User: The target is a DUF7832 domain-containing protein from Neisseriaceae.

Target sequence: MYDNIRFHLDEEYPEGLPSENAATHIGMYWIWAAQTGLANPVWQTAPESAEDFANMLKGRTSGRRFLLKHMDGALTPDDFTEQGRQFTSYYYDDEEDGYGAFLEDYVRTLDTPSLGGFYHVPNTPETYKRLKPVFQAAFEQWKNNLESPVGEQP

Starting minibinder sequence: SPSRKELKEVYIRDLFYFFENAKPEDRKEFRETRKEFAKYMQEYKRLVKEGKYEEAEKVHEKAKKLYHRKIELIAKYRPEDAELLFQYARAEGF

Reply: All structures and binding outcomes here are computed predictions, with no experimental measurement behind them.

User: What happens with R13A and L15Y in the binder's first helix? R13 rests against the target's E12, and L15 against its Y99 and L103.

Reply: This variant is predicted to bind more weakly, so the starting design remains the template, the design on which further swaps are made. Its placement on the target is too uncertain to describe new contacts, and either swap could be responsible.

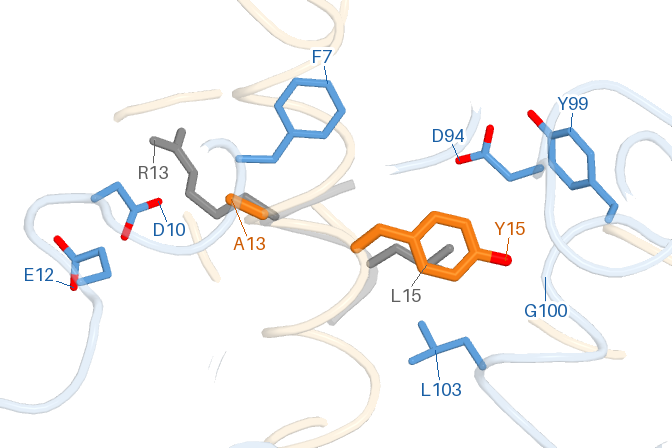
R13A and L15Y near target E12, Y99 and L103, with old side chains gray, new ones orange and target residues blue. Each close-up shows one of several predicted models, with close polar atoms joined by dashes; the text follows the consensus of the predictions, so the two can differ.

User: And R13A alone, shortening only the residue that meets target E12?

Reply: It also ranks lower than the template, again without a reliable pose. Losing a positive side chain beside an acidic target loop is a plausible cause.

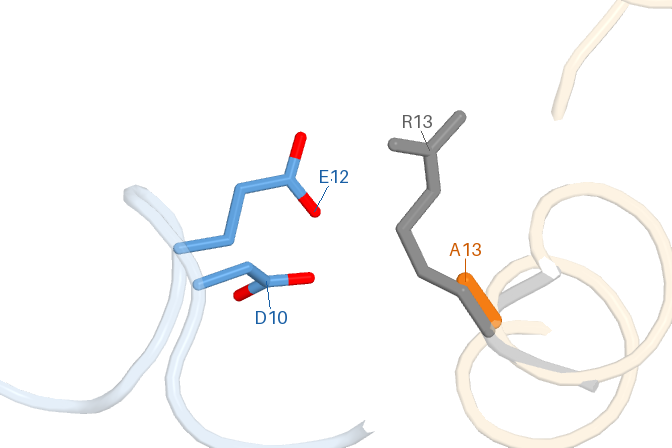
R13A beside target D10 and E12.

User: In helix 2, binder R34 lies against target G100 and A101. What does R34A do?

Reply: Predicted affinity increases, and this variant becomes the template. The alanine contacts target Y99. A methyl group may fit beside that ring more comfortably than a long, charged arginine.

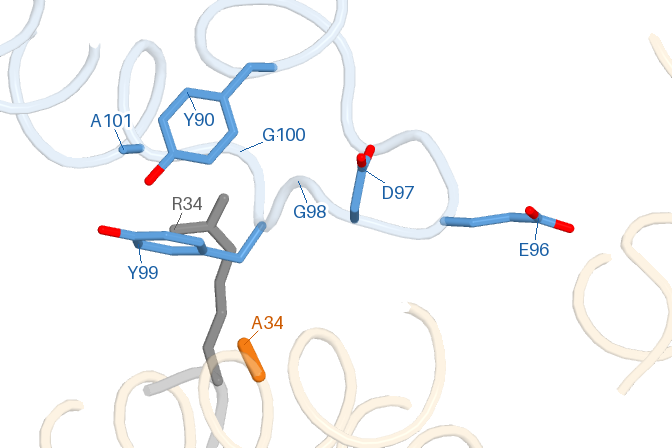
R34A with target Y99, G100 and A101.

User: Binder R78, in a loop, forms a salt bridge with target E12. How does R78K fare?

Reply: The swap is predicted to weaken binding, so R78 stays. Lysine only grazes E12, and binder R13 loses its packing and salt bridge there too. Since the charge is unchanged, arginine's reach and broad hydrogen-bonding tip probably matter.

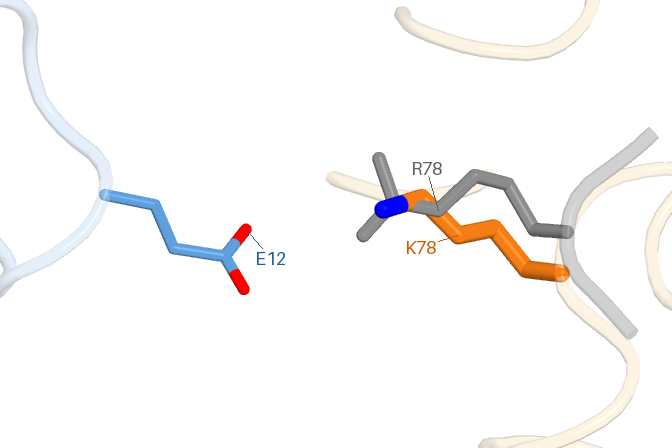
R78K next to target E12.

User: What about K5E with E92L? Binder K5, in helix 1, touches target F7 and sits near the similarly charged R6. Binder E92, in helix 4, has no lasting contact.

Reply: The pair is predicted to bind much more tightly, and both swaps enter the template. E5 only brushes target M1 and F7, L92 lies against target E95, and binder K70 gains a salt bridge to target D94. Removing a positive charge near R6 and a negative one near an acidic loop may both ease repulsion, but their shares cannot be separated.

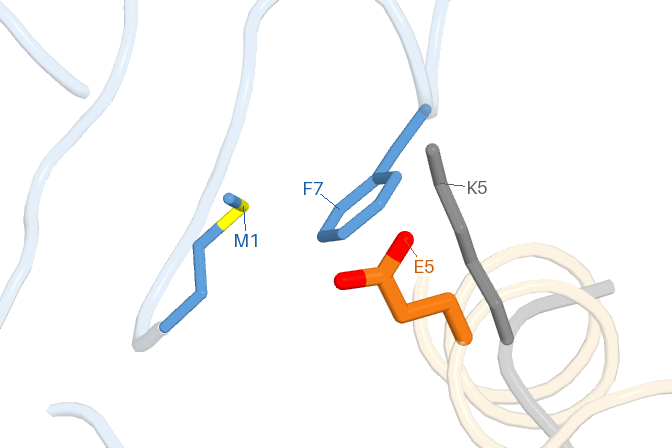
K5E near target M1 and F7.

User: Binder R4 in helix 1 makes a salt bridge to target E95, which L92 also touches. What comes of R4F with L92A?

Reply: Predicted affinity decreases, and neither swap is kept. Both new side chains scarcely reach E95. Binder Y88 picks up contact with it, but binder K45 loses its salt bridge to target E96. Lost charge pairing, lost leucine packing or both could explain the drop.

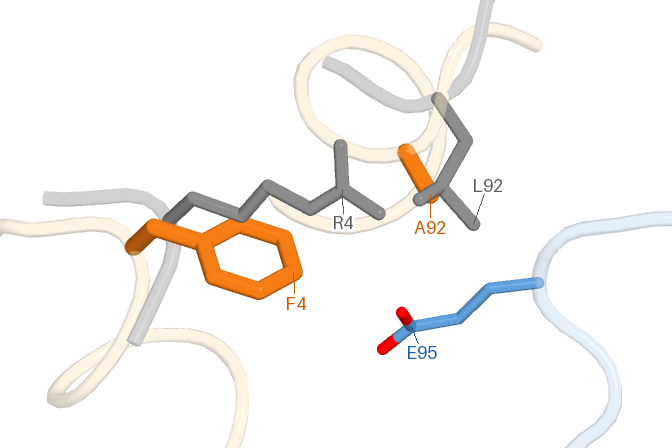
R4F and L92A around target E95.

User: How about Y11Q and E20T, both in helix 1?

Reply: Binder Y11 leans on target D94 and hydrogen-bonds to it. Binder E20 nestles among target V107, P113, G117 and F118, with hydrogen bonds to T112 and the F118 backbone. Replacing both is predicted to be strongly deleterious, so the template stands. Q11 holds no steady contact, T20 hardly reaches F118, and the pose shifts, separating binder R13 from target E12. Threonine seems too short for glutamate's role, though losing the tyrosine may matter as well.

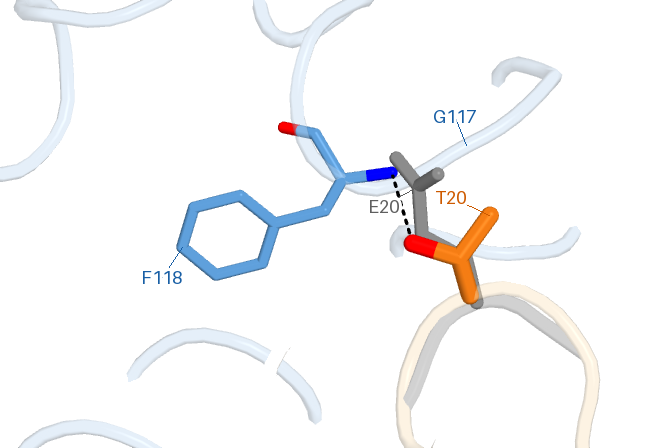
E20T near target G117 and F118, with the old binder laid onto the new pose.

User: Binder K35 in helix 2 lies along target Y99. What does K35F bring?

Reply: It is predicted to strengthen binding and joins the template. F35 keeps the Y99 contact and adds target Q153, while binder R13 gains a salt bridge to target E11, though binder K8 loses one to target D93. An aromatic ring likely offers the tyrosine a broader, firmer surface than lysine does.

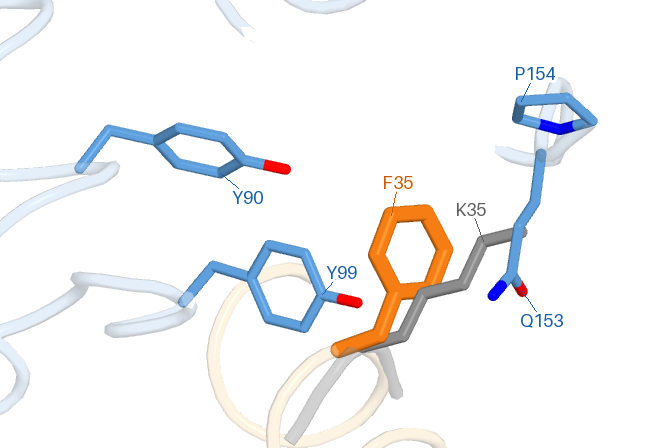
K35F among target Y90, Y99, Q153 and P154.

User: What if R31Y is combined with K70R?

Reply: Binder R31, in helix 2, hydrogen-bonds to target Y99 and forms salt bridges with E104 and D105. Binder K70, in helix 3, pairs with target D94. The variant ranks far lower and is set aside. In a shifted pose, Y31 touches target E104 and R108, while R70 pairs with target D94 and E104. Neutral tyrosine cannot replace R31's salt bridges, a likely cost, but R70 may also help draw the binder out of position.

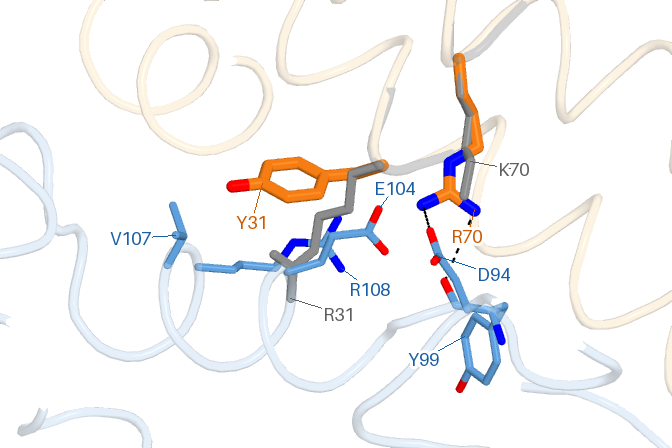
R31Y and K70R with target D94, Y99, E104 and R108, the old binder overlaid on the new pose.

User: And F35K with K70M? Binder F35 contacts target Y99 and Q153, and K70 has its salt bridge to target D94.

Reply: Predicted affinity decreases sharply, leaving the template as it is. K35 retains only Y99, and M70 makes no stable contact. F35K undoes an earlier gain, but the larger size of this drop suggests that losing the charge at position 70 adds to the cost.

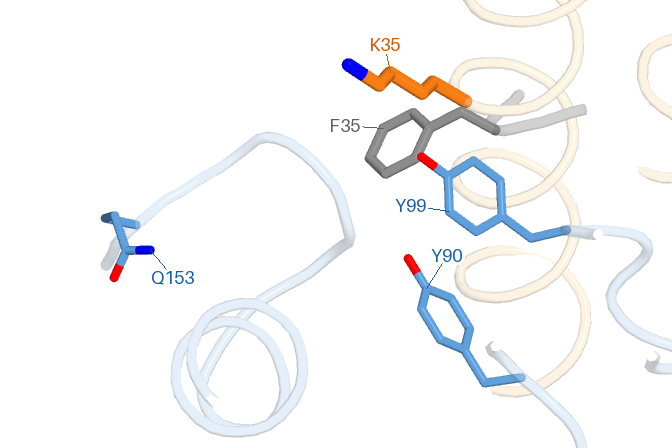
F35K beside target Y90, Y99 and Q153.

User: Binder R13 now forms salt bridges with target D10, E11 and E12. What does reversing its charge with R13E do?

Reply: The reversal is predicted to be deleterious, so arginine stays. E13 places a negative charge near target D10 and E12, turning attraction into likely repulsion. Together with R13A, this suggests that the loop favors a positive partner.

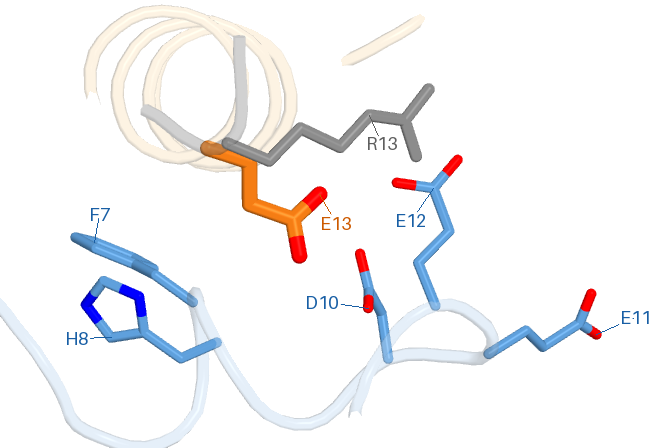
R13E facing target D10, E11 and E12.

User: What about E5V with E20Q in helix 1? Binder E5 touches target F7, and E20 hydrogen-bonds to target T112 and the F118 backbone.

Reply: This variant is predicted to bind much more weakly and is not carried forward. V5 still meets F7, and Q20 keeps those hydrogen bonds but loses target V107 and P113. Binder R13 also parts from target E11, and binder R27 from target R108. These changes do not fully explain so large a drop. Each swap removes a negative charge, and either charge could matter.

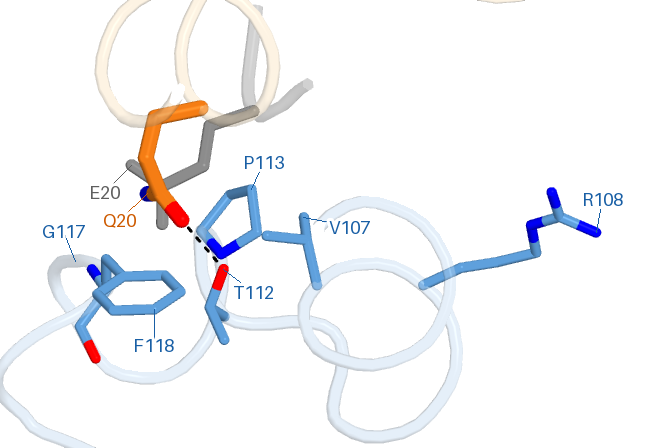
E20Q among target V107, T112, P113, G117 and F118.

User: How does F35M compare, replacing the binder ring that sits against target Y99 and Q153?

Reply: It ranks lower, and the template keeps F35. Methionine reaches Y99 but not Q153, just as lysine does. A flexible hydrophobic chain apparently cannot cover this surface as well as a flat ring.

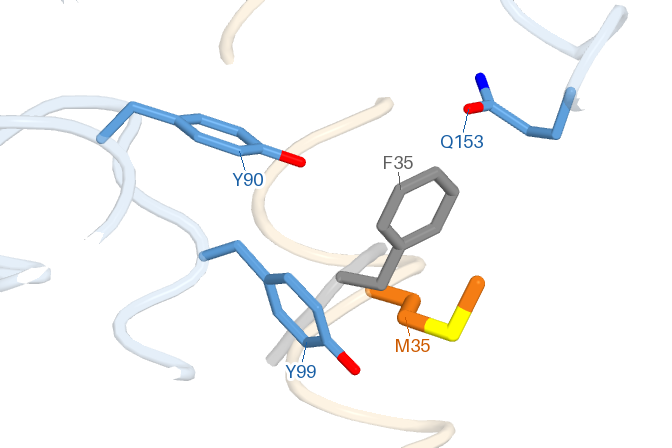
F35M near target Y90, Y99 and Q153.

User: What is the effect of K8Y with A34L?

Reply: Binder K8, in helix 1, hydrogen-bonds to the target's M1 backbone, touches F7 and forms a salt bridge with E95. Binder A34 sits against target Y99. Together the swaps are predicted to weaken binding greatly, so both are dropped. Y8 keeps F7 and bonds to the target's Y2 backbone but gives up E95, while L34 still meets Y99. The lost salt bridge may be to blame, as may renewed bulk at position 34.

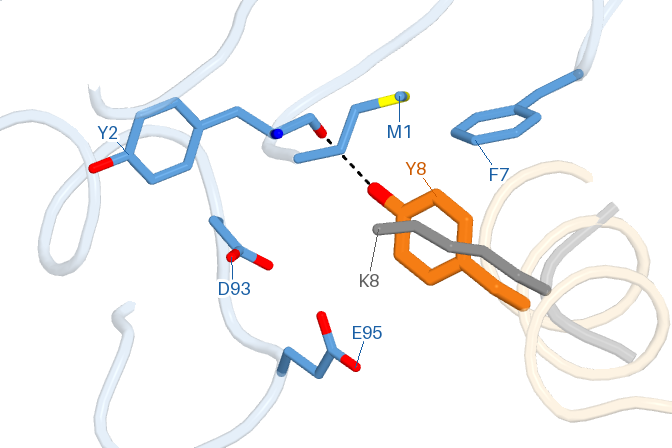
K8Y with target M1, Y2, F7 and E95.

User: Binder F19 in helix 1 covers target L103, E104 and V107, and its backbone hydrogen-bonds to target R108. What about F19W?

Reply: The swap is predicted to be neutral, and the template retains F19. Tryptophan covers the same residues without the backbone bond, and contacts elsewhere are both gained and lost. This patch seems to accept a larger ring without rewarding it.

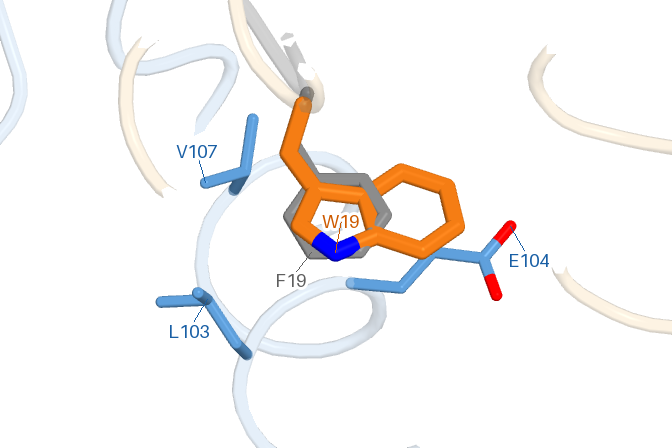
F19W against target L103, E104 and V107.

User: And E9K with F16I, also in helix 1? Binder E9 touches target F7, while F16 contacts target H8, H25, L103, F118 and Y119.

Reply: The variant is predicted to bind more tightly and becomes the template. K9 stays on F7, I16 touches only F118, and binder F35 gains target P154. The contacts do not readily explain the gain, since position 16 now touches less of the target. Lysine may suit the nearby acidic loop better than glutamate, but neither swap is seen alone.

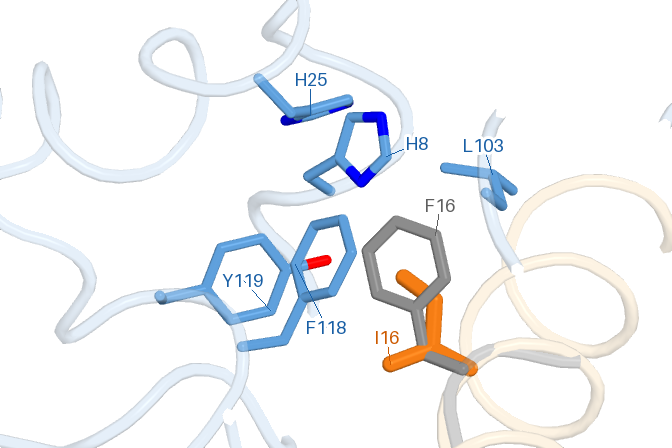
F16I among target H8, H25, L103, F118 and Y119.

User: Binder F37 in helix 2 rests on target E96 and D97. What does F37N do?

Reply: Predicted affinity is about the same, so F37 remains. Asparagine has no persistent contact, while binder M41 picks up target E96 and binder Q42 hydrogen-bonds to the target's D97 backbone. These neighbors may compensate, or the ring may contribute little against such a polar loop.

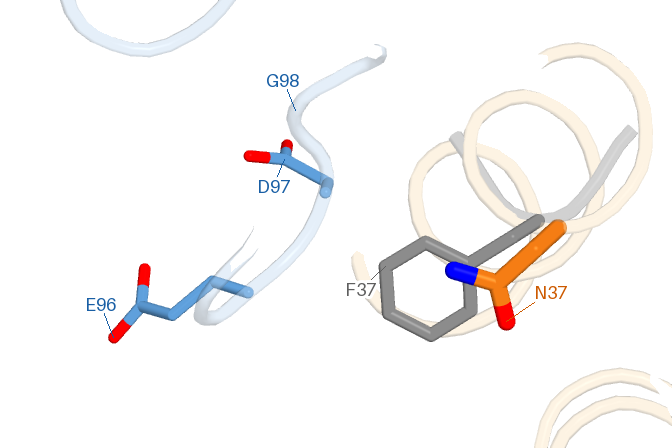
F37N beside target E96, D97 and G98.

User: Which design ranks highest overall?

Reply: It is the template carrying K5E, E9K, F16I, R34A, K35F and E92L. It is predicted to bind much more tightly than the starting design, and its interface is modelled with confidence.

Final sequence: SPSREELKKVYIRDLIYFFENAKPEDRKEFRETAFEFAKYMQEYKRLVKEGKYEEAEKVHEKAKKLYHRKIELIAKYRPEDAELLFQYARALGF

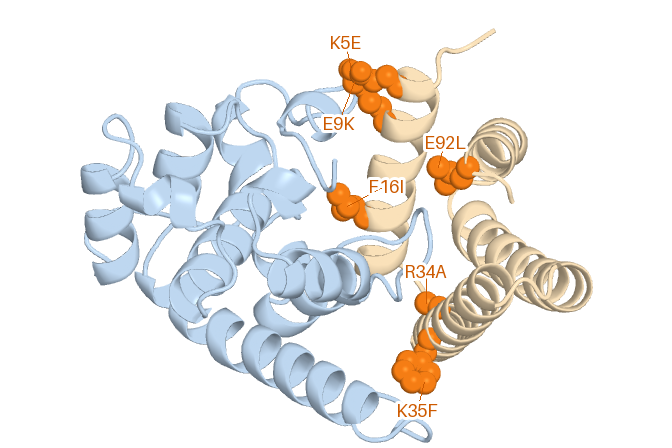
The whole final complex, with the target pale blue, the binder pale orange and side chains that differ from the start as orange spheres.

User: What does this target want from a binder?

Reply: The predictions favor positive side chains facing its acidic patches. The clearest cases are binder R13 and R78 at target E12, where even lysine at 78 falls short. Combined swaps suggest also keeping binder R31 for target E104 and D105, K8 for target E95, and K70 near target D94.

Around target Y99, they favor a small residue at binder position 34 and an aromatic ring at 35. Phenylalanine or tryptophan at 19 serves the target's L103 and V107, whereas the ring at 37 appears dispensable. Binder E20, bonded to target T112 and F118, and Y11, bonded to target D94, look worth preserving, although that evidence comes from paired swaps. Likewise, binder E5 with L92, and K9 with I16, are favored only as pairs.

The predictions argue against removing or reversing the charge at 13, putting a flexible chain at 35, and probably adding bulk at 34. Variants that trade a salt bridge at 4, 8 or 31 for an aromatic ring also rank lower, though each carries another swap.